An arginine at the end of a helix, just before the C-terminal tail, stands out in this site on the CinA C-terminal domain-containing protein, offering both a positive charge and a long hydrocarbon stem. The binder is a 64-residue minibinder. All structures and binding effects here are model predictions, and experiments might show something different.

Target sequence: MTSELETQSSETGQILRTAGLTIACAESCTGGLLTSTLTDVSGSSSYVMGSVVSYSNDVKARILHVPVETLSVYGAVSEQTARAMAEGVRALMQTDLGVGITGIAGPDGGSAEKPVGLVYIAVSNQAKTVVQKNYFHGTRLENKQSAVDKALAMIRDMLRSSL

Starting binder: LPVYELIVRTLDGEYKTVIVAVDPNIVMYEVGDITVIEDKKGEFHAFDASSMEELTLVSARRIQ

Co-folded model of the target and the binder:
């Protein structure tokens, strides 16, 4: 895709492979682009275990085990739903890391409360789940790419310590 | 927490001592310009932080 995404995916893959860690993704608005970007790295089958592309609330609830209450109270595009998606895919695929992405890539689908470009990204491991709320301002494809770039950065940040 | 002393050869050929206090929830440690990754077997791997080029890990020993 972009040179920056290729570099970020390669570095992320090197860390995962070196550490012996596995990852799975739950994607909505990115449509599988994160998984595709991760798997563009040769040898990525050693750390990418699988993904769920979940567009409907029923799939989020039935496959990813997002609580029905979370979906009804906060909606599919929310911090709480992204968190549950990341945790759900991690449990489903039995991986060290899980990533959850839900949002509105556009050009349609936004509201005053949840505008086009609003994307929640979650990364989960055994200890914690971190969620970031993002507002992207590009085309549909640009917003998907920005979400993937942010997710890769968040994966690396989860693996770091501040010494 | 267990503490390890690592001796690492940098890209310019210098030797550096890196002290890592191992936390079971942390995989990657950044100590100056060196990144250290511990794998699931407890073995350490060292990298130049800016390039992610793998460095020679000369020795690793538990000191605490």
């Amino acid at each position: 895709m972009t040179s920056e995404l290729e570099t970020q995916s390669s570095e992320t893959g090197q860390i995962l492979r070196t550490a012996g860690l596995t990852i799975a993704c739950a994607e909505s608005c990115t449509g599988g682009l994160l998984t595709s970007t991760l798997t563009d790295v040769s040898g990525s089958s050693s750390y990418v275990m699988g993904s769920v592309v979940s567009y409907s609330n029923d799939v989020k609830a039935r496959i990813l085990h997002v609580p029905v209450e979370t979906l009804s109270v906060y909606g599919a595009v929310s911090e709480q739903t992204a968190r549950a998606m990341a945790e759900g895919v991690r449990a489903l695929m039995q991986t060290d890391l899980g990533v959850g992405i839900t949002g509105i890539a556009g050009p349609d689908g936004g509201s005053a409360e949840k505008p086009v470009g609003l994307v929640y990204i979650a990364v989960s491991n055994q200890a914690k789940t971190v969620v970031q709320k993002n507002y992207f301002h590009g085309t549909r494809l640009e917003n998907k790419q920005s979400a993937v770039d942010k997710a890769l950065a968040m994966i690396r940040d989860m693996l770091r310590s501040s010494l | 927490l267990p503490v390890y002393e690592l001796i690492v050869r940098t890209l310019d050929g210098e030797y550096k001592t890196v002290i890592v206090a191992v936390d079971p929830n942390i995989v990657m440690y950044e100590v100056g310009d060196i990144t250290v990754i511990e794998d699931k077997k407890g073995e350490f791997h060292a990298f130049d932080a800016s390039s992610m080029e793998e460095l020679t890990l000369v020795s690793a020993r538990r000191i605490q």

That arginine is target Arg160, and it forms a salt bridge with binder Glu30. Binder Met28 lies against target Ile15, Leu159 and Arg160, while binder Ile37, His45 and Phe47 cover the target helix bearing Thr18. Binder Lys40 pairs with target Asp96. Each design is made from, and compared with, the best so far, called the reference.

## Design 1: positions 25 and 29

Our model estimates that changing asparagine 25 to serine and tyrosine 29 to valine leaves binding about the same. Binder Ser25 gives up the loop's contact with target Ala127. On the third strand, Val29 still reaches target Leu163, as the tyrosine does, and also meets Ser161. The aromatic ring seems dispensable, but neither edit is kept.

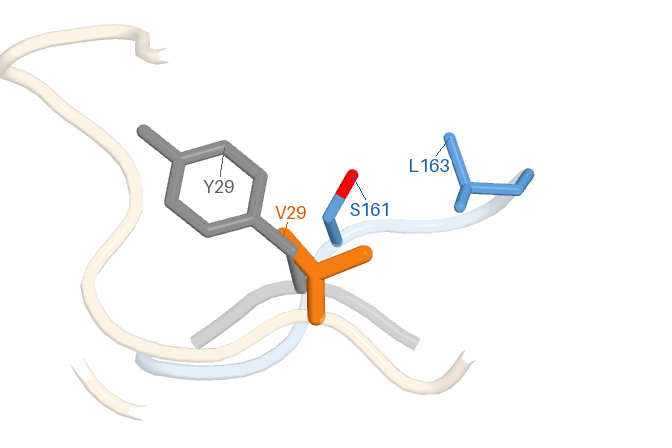
Tyrosine 29 to valine, with the old side chain in gray, the new one in orange, and target Ser161 and Leu163 in blue. Only one of the repeated predictions is pictured each time, with dashes for its possible hydrogen bonds; the text counts only contacts that most of the models share.

## Design 2: position 30

The glutamate 30 to lysine variant should bind the target about as well as the reference. The salt bridge to target Arg160 disappears, the lysine finds no lasting partner, and binder Asn25 leaves target Ala127. Reversing a charge beside arginine sounds costly, but a flexible lysine may simply turn toward water. The starting binder remains the reference.

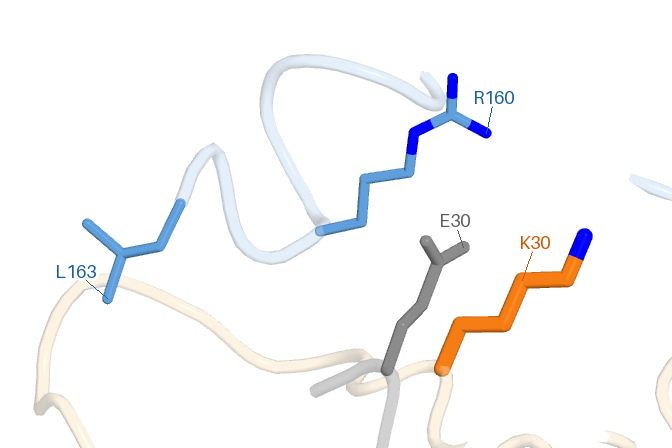
Glutamate 30 to lysine, shown with target Arg160 and Leu163.

## Design 3: positions 26 and 37

For isoleucine 26 to tryptophan with isoleucine 37 to arginine, the prediction is strongly unfavorable. In the reference, binder Ile26 touches target Ser161, and Ile37 rests on target Ile15, Thr18 and Ala19. The variant cannot be placed reliably, so its contacts are unknown. A long, charged arginine plausibly suits that largely nonpolar patch poorly, though the bulky tryptophan could also be responsible. Both edits are dropped.

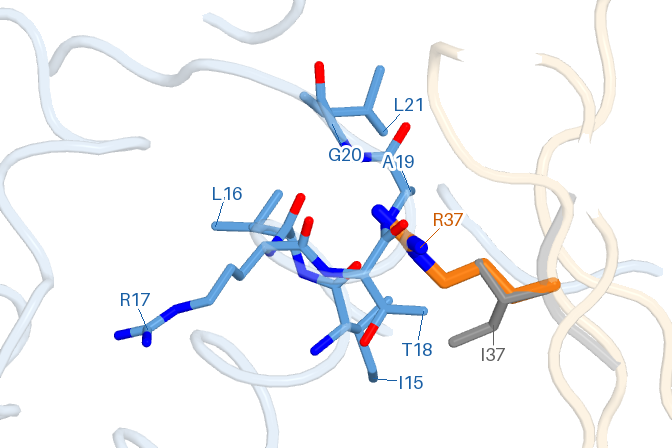
Isoleucine 37 to arginine, with the variant laid onto the reference pose beside target Ile15 through Leu21.

## Design 4: position 25

The complex with the binder bearing asparagine 25 to leucine is likely about as tight as the reference complex. This loop residue moves from target Ala127 to target Leu163. Leucine against leucine is a reasonable hydrophobic match, but it appears only to replace what is lost, and the edit is set aside.

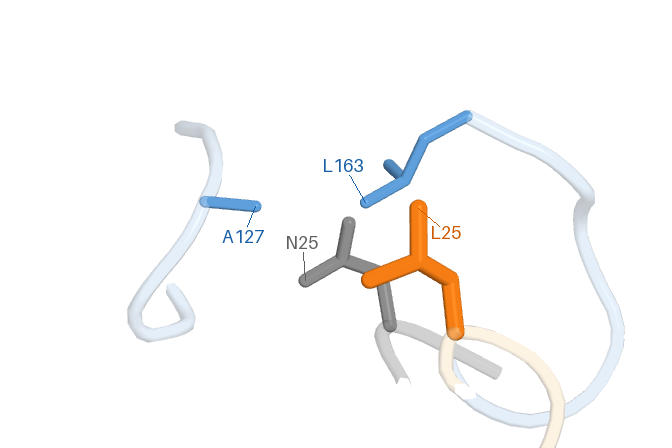
Asparagine 25 to leucine, shown with target Ala127 and Leu163.

## Design 5: position 31

Our model estimates that valine 31 to tryptophan makes little difference to binding. Either side chain leans from the third strand onto target Leu163, and in the variant binder Asn25 loses touch with target Ala127. Leu163 ends the target chain and may be too exposed to reward a larger partner. Valine stays.

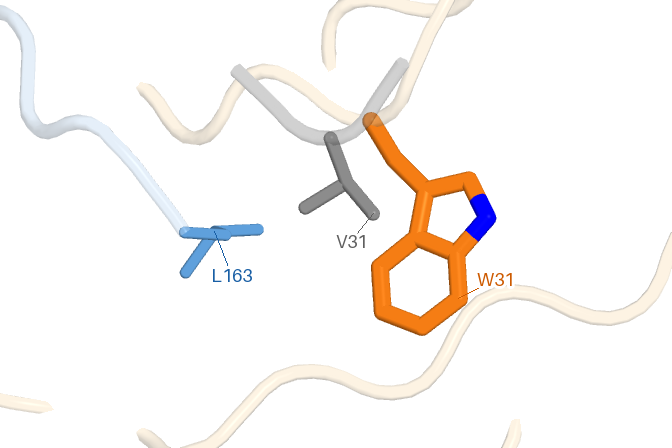
Valine 31 to tryptophan, beside target Leu163.

## Design 6: position 27

The valine 27 to threonine variant should bind the target more tightly than the reference. Binder Val27, in the loop before the third strand, contacts target Leu21 and Leu159. Threonine lets go of Leu21, stays against Leu159 and adds a backbone-to-backbone hydrogen bond with it. Binder Asn25 again leaves target Ala127.

Threonine has nearly the shape of valine, with a hydroxyl replacing a methyl. Because the new bond joins main-chain atoms, the side chain probably helps indirectly, by changing how the loop sits. This design becomes the reference.

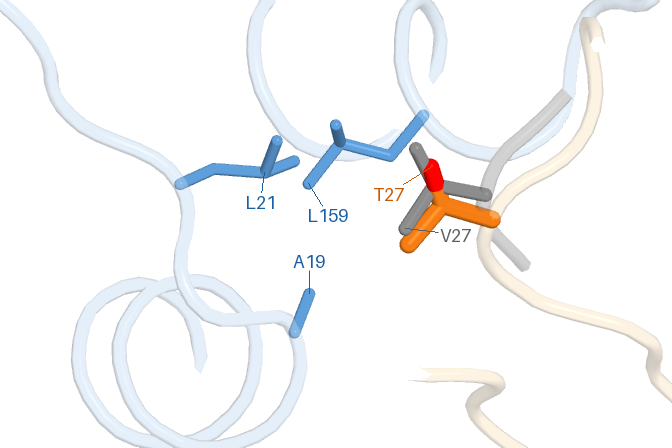
Valine 27 to threonine, shown with target Ala19, Leu21 and Leu159.

## Design 7: positions 1 and 26

For leucine 1 to methionine with isoleucine 26 to valine, the prediction is strongly favorable. Neither residue at position 1 holds a contact with the target. In the current reference, binder Ile26 meets target Arg160, Ser161 and Ser162, and the shorter valine keeps Arg160 and Ser162. Nearby, binder Asn25 gains target Leu163, and binder Met28 gains target Arg156.

Trimming the side chain may let its neighbors settle closer, although the effects of the two edits cannot be separated. Both pass into the new reference.

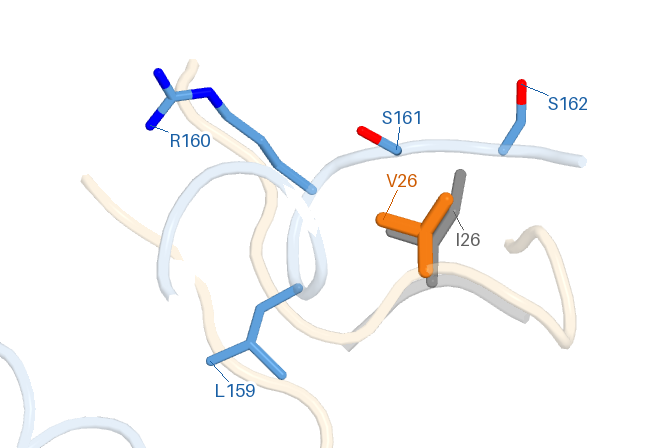
Isoleucine 26 to valine, beside target Leu159, Arg160, Ser161 and Ser162.

## Design 8: positions 23 and 47

With aspartate 23 to serine and phenylalanine 47 to tyrosine, the complex is likely much looser than with the reference. Binder position 23 only grazes target Ser162 in either form. On the fifth strand, Tyr47 keeps the ring's contacts with target Gln14 and Thr18 and adds a hydrogen bond to Thr18. However, binder Met28 loses its packing against target Arg156 and Leu159, and binder Met52 loses target Ile15.

Accommodating the hydroxyl may shift the binder at the methionines' expense, though the serine could contribute. Neither edit is kept.

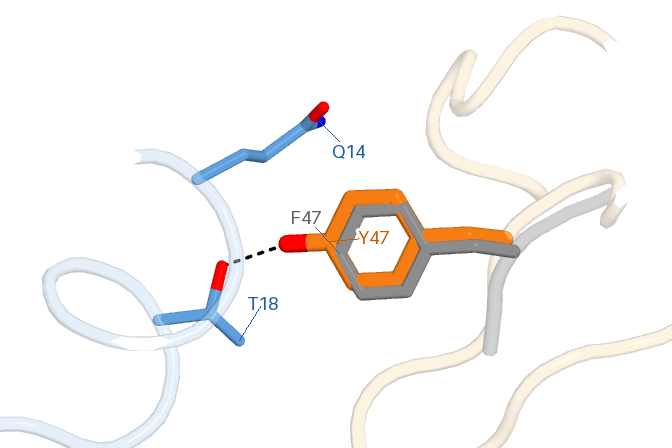
Phenylalanine 47 to tyrosine, beside target Gln14 and Thr18.

## Design 9: positions 25 and 40

Our model estimates that asparagine 25 to glutamine with lysine 40 to alanine greatly diminishes binding. From its loop, binder Lys40 makes a salt bridge to target Asp96 and a backbone hydrogen bond to target Ala19. Alanine makes neither and merely brushes Ala19. Binder Gln25 trades target Leu163 for a faint touch on Ala127, while binder Met28 and Met52 lose target Arg156 and Ile15, respectively. Losing the lysine is a plausible cause, but it is not isolated here. The reference stands.

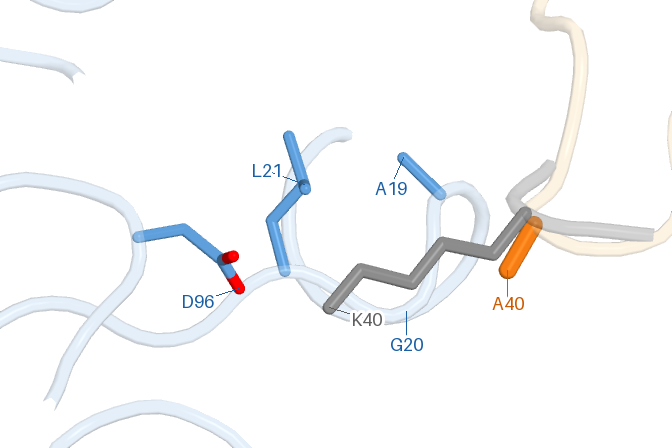
Lysine 40 to alanine, shown with target Ala19, Gly20, Leu21 and Asp96.

## Design 10: position 40

The lysine 40 to glutamate variant should bind the target far less tightly than the reference. No trustworthy arrangement of the complex emerges. The edit puts a negative charge where the lysine pairs with target Asp96, so attraction probably turns into repulsion. This single edit shows that position 40 matters to the prediction in its own right, and lysine is retained.

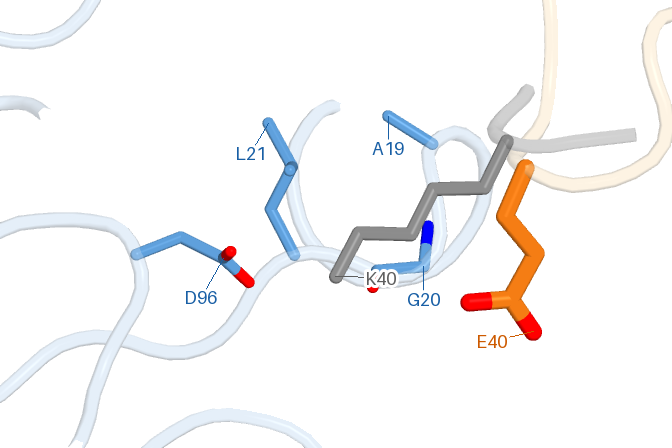
Lysine 40 to glutamate, shown with target Ala19, Gly20, Leu21 and Asp96.

## Design 11: positions 37 and 38

For isoleucine 37 to leucine with glutamate 38 to aspartate, the prediction is strongly unfavorable. In the reference, binder Ile37 covers target Ile15, Thr18 and Ala19, while Glu38 hardly reaches Ala19. The variant has no dependable placement to compare.

Both edits look conservative, yet leucine branches farther from the backbone than isoleucine, and both new residues generally favor strands less than those they replace. Either the fit or the fourth strand itself may suffer. The pair is discarded.

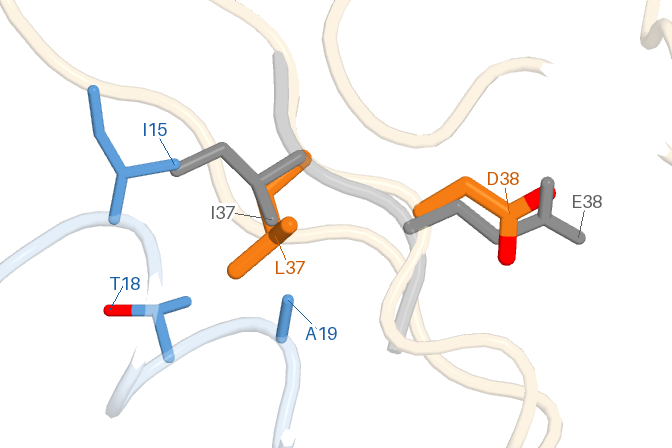
Isoleucine 37 to leucine and glutamate 38 to aspartate, with the variant laid onto the reference pose beside target Ile15, Thr18 and Ala19.

## Design 12: position 39

The complex with the binder bearing aspartate 39 to asparagine is likely no tighter or looser than the reference complex. These similarly shaped side chains both lie against target Ala19, which suggests that the contact does not depend on charge. The reference is unchanged.

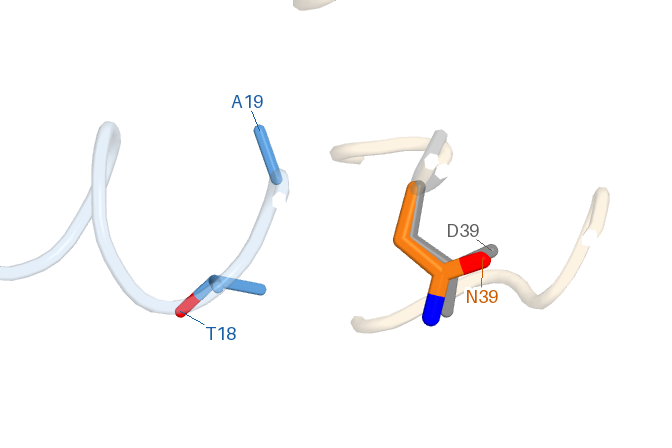
Aspartate 39 to asparagine, beside target Thr18 and Ala19.

## Design 13: position 30

Our model estimates that glutamate 30 to isoleucine sharply diminishes binding. Isoleucine touches target Arg160 but cannot form the salt bridge. Binder Met28 loses its packing with target Arg156 and Leu159, and binder Lys40 exchanges its backbone bond to target Ala19 for a hydrogen bond to the backbone of Gly20.

Since lysine at position 30 is tolerated in the starting binder, the missing salt bridge is an incomplete explanation. A branched, nonpolar residue may disturb Met28 where a long, polar one does not, or the current reference may rely more on the bridge. Glutamate stays.

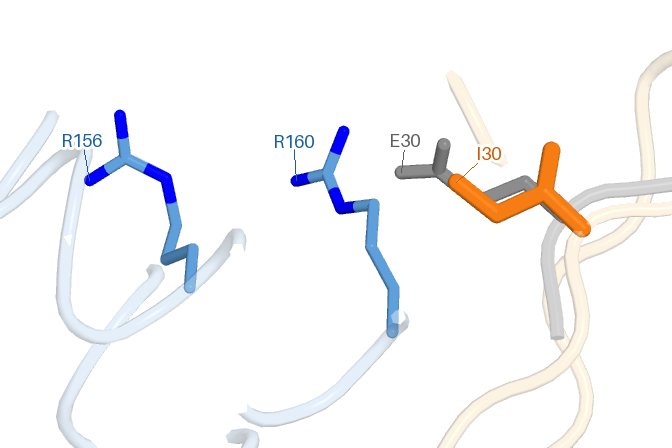
Glutamate 30 to isoleucine, shown with target Arg156 and Arg160.

## Design 14: position 47

The phenylalanine 47 to leucine variant should bind the target more tightly than the reference. The ring presses on target Gln14 and Thr18, whereas leucine only skims them, and binder Lys40 gains a contact with target Leu21. The local contacts do not explain the gain, but a somewhat smaller hydrophobic residue may let the rest of the binder seat better. This design becomes the reference.

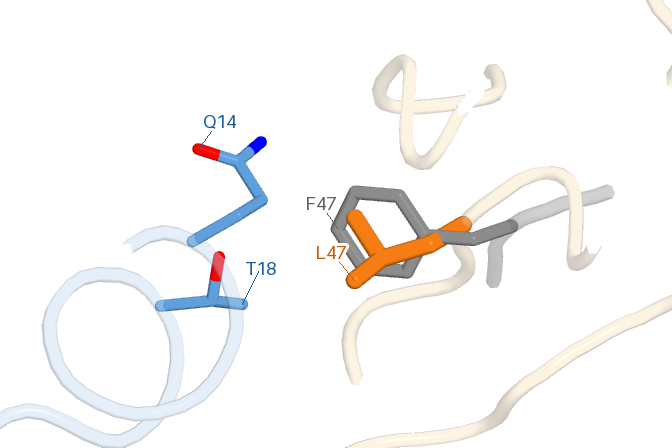
Phenylalanine 47 to leucine, beside target Gln14 and Thr18.

## Design 15: position 50

For serine 50 to aspartate, the prediction is essentially no effect. Either loop residue makes only glancing contact with target Glu11, perhaps too little for the like charges to matter. Elsewhere, binder Asp23 gains a hydrogen bond to target Ser162 without evident benefit. The edit is not carried forward.

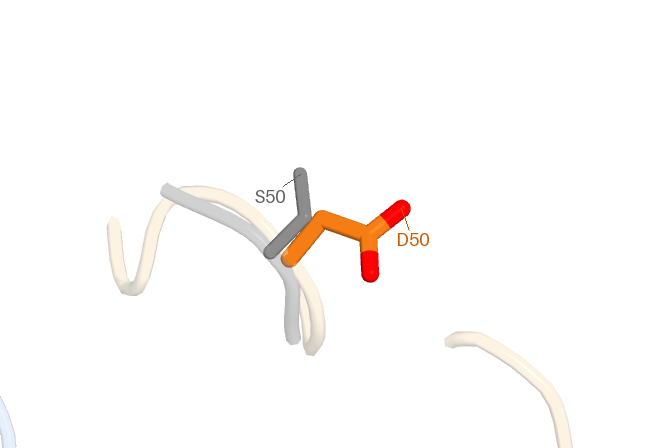
Serine 50 to aspartate, with no target residue near enough to be drawn.

## Design 16: position 47

With leucine 47 to alanine, the complex is likely much looser than with the reference. Although binder Leu47 sits only lightly on target Gln14 and Thr18, cutting it to a methyl leaves the binder without a reliable position on the target. Some bulk seems necessary here, possibly to support neighboring binder side chains. Leucine is kept.

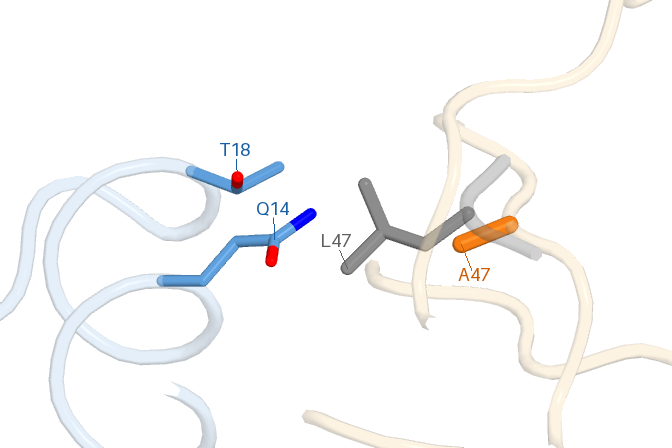
Leucine 47 to alanine, shown with target Gln14 and Thr18.

## Design 17: positions 21, 25 and 39

Our model estimates that alanine 21 to lysine, asparagine 25 to histidine and aspartate 39 to asparagine together boost binding. Binder position 21, on the second strand, has no stable target contact before or after. Binder Asn25, which in this reference only brushes target Ser162, gives way to a histidine resting on target Leu163. Position 39 stays against target Ala19, while binder Lys40 loses its backbone bond to that residue.

The histidine contact may help, as may the binder's shift toward positive charge. Asn39 alone is neutral in an earlier reference, and no single edit can take the credit. All three are kept.

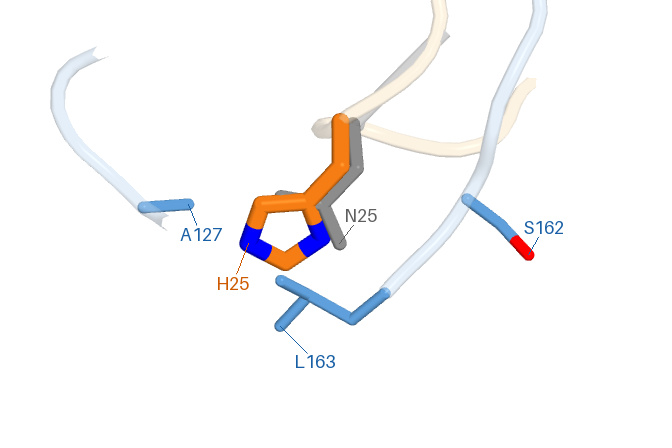
Asparagine 25 to histidine, shown with target Ala127, Ser162 and Leu163.

## What the target wants

Design 17 is the best overall, with a confidently modelled interface and predicted binding far better than at the start. It carries Met1, Lys21, His25, Val26, Thr27, Asn39 and Leu47.

Final binder: MPVYELIVRTLDGEYKTVIVKVDPHVTMYEVGDITVIENKKGEFHALDASSMEELTLVSARRIQ

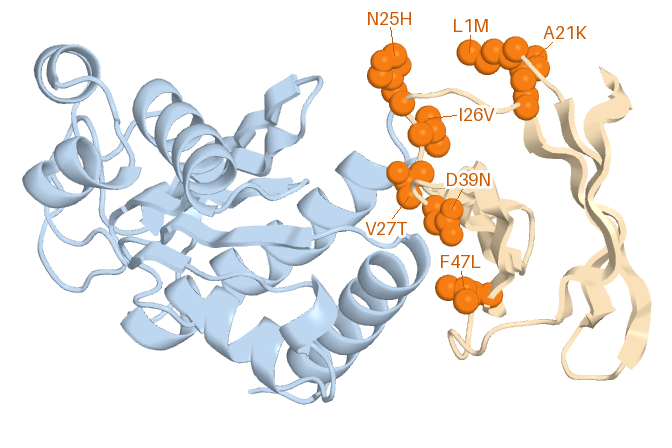
The whole final complex, with the target in pale blue, the binder in pale orange and the side chains that differ from the start as orange spheres.

Near the target's C-terminus, the predictions favor compact binder residues, Val26 and Thr27, leading into Met28. The backbones of Thr27 and Met28 hydrogen-bond to target Leu159, and the methionine spans target Ile15, Arg156, Leu159 and Arg160. Neither Met28 nor binder Met52, which covers target Glu11, Gln14 and Ile15, is tested directly, but several large predicted losses coincide with their contacts loosening. Binder position 30 appears to suit a long, polar side chain, while positions 25, 29, 31, 39 and 50 accept some variation.

Around the target helix bearing Thr18, the predictions favor keeping binder Ile37, a medium-sized hydrophobic residue at 47, and the positive Lys40 facing target Asp96. They argue against glutamate at 40, isoleucine at 30 and alanine at 47. With less certainty, because the edits come in pairs, they also argue against replacing Ile37 and against alanine at 40, tryptophan at 26 or tyrosine at 47. An added hydrogen bond or a larger side chain is no guarantee of a predicted gain, so judge each edit by what happens across the whole interface.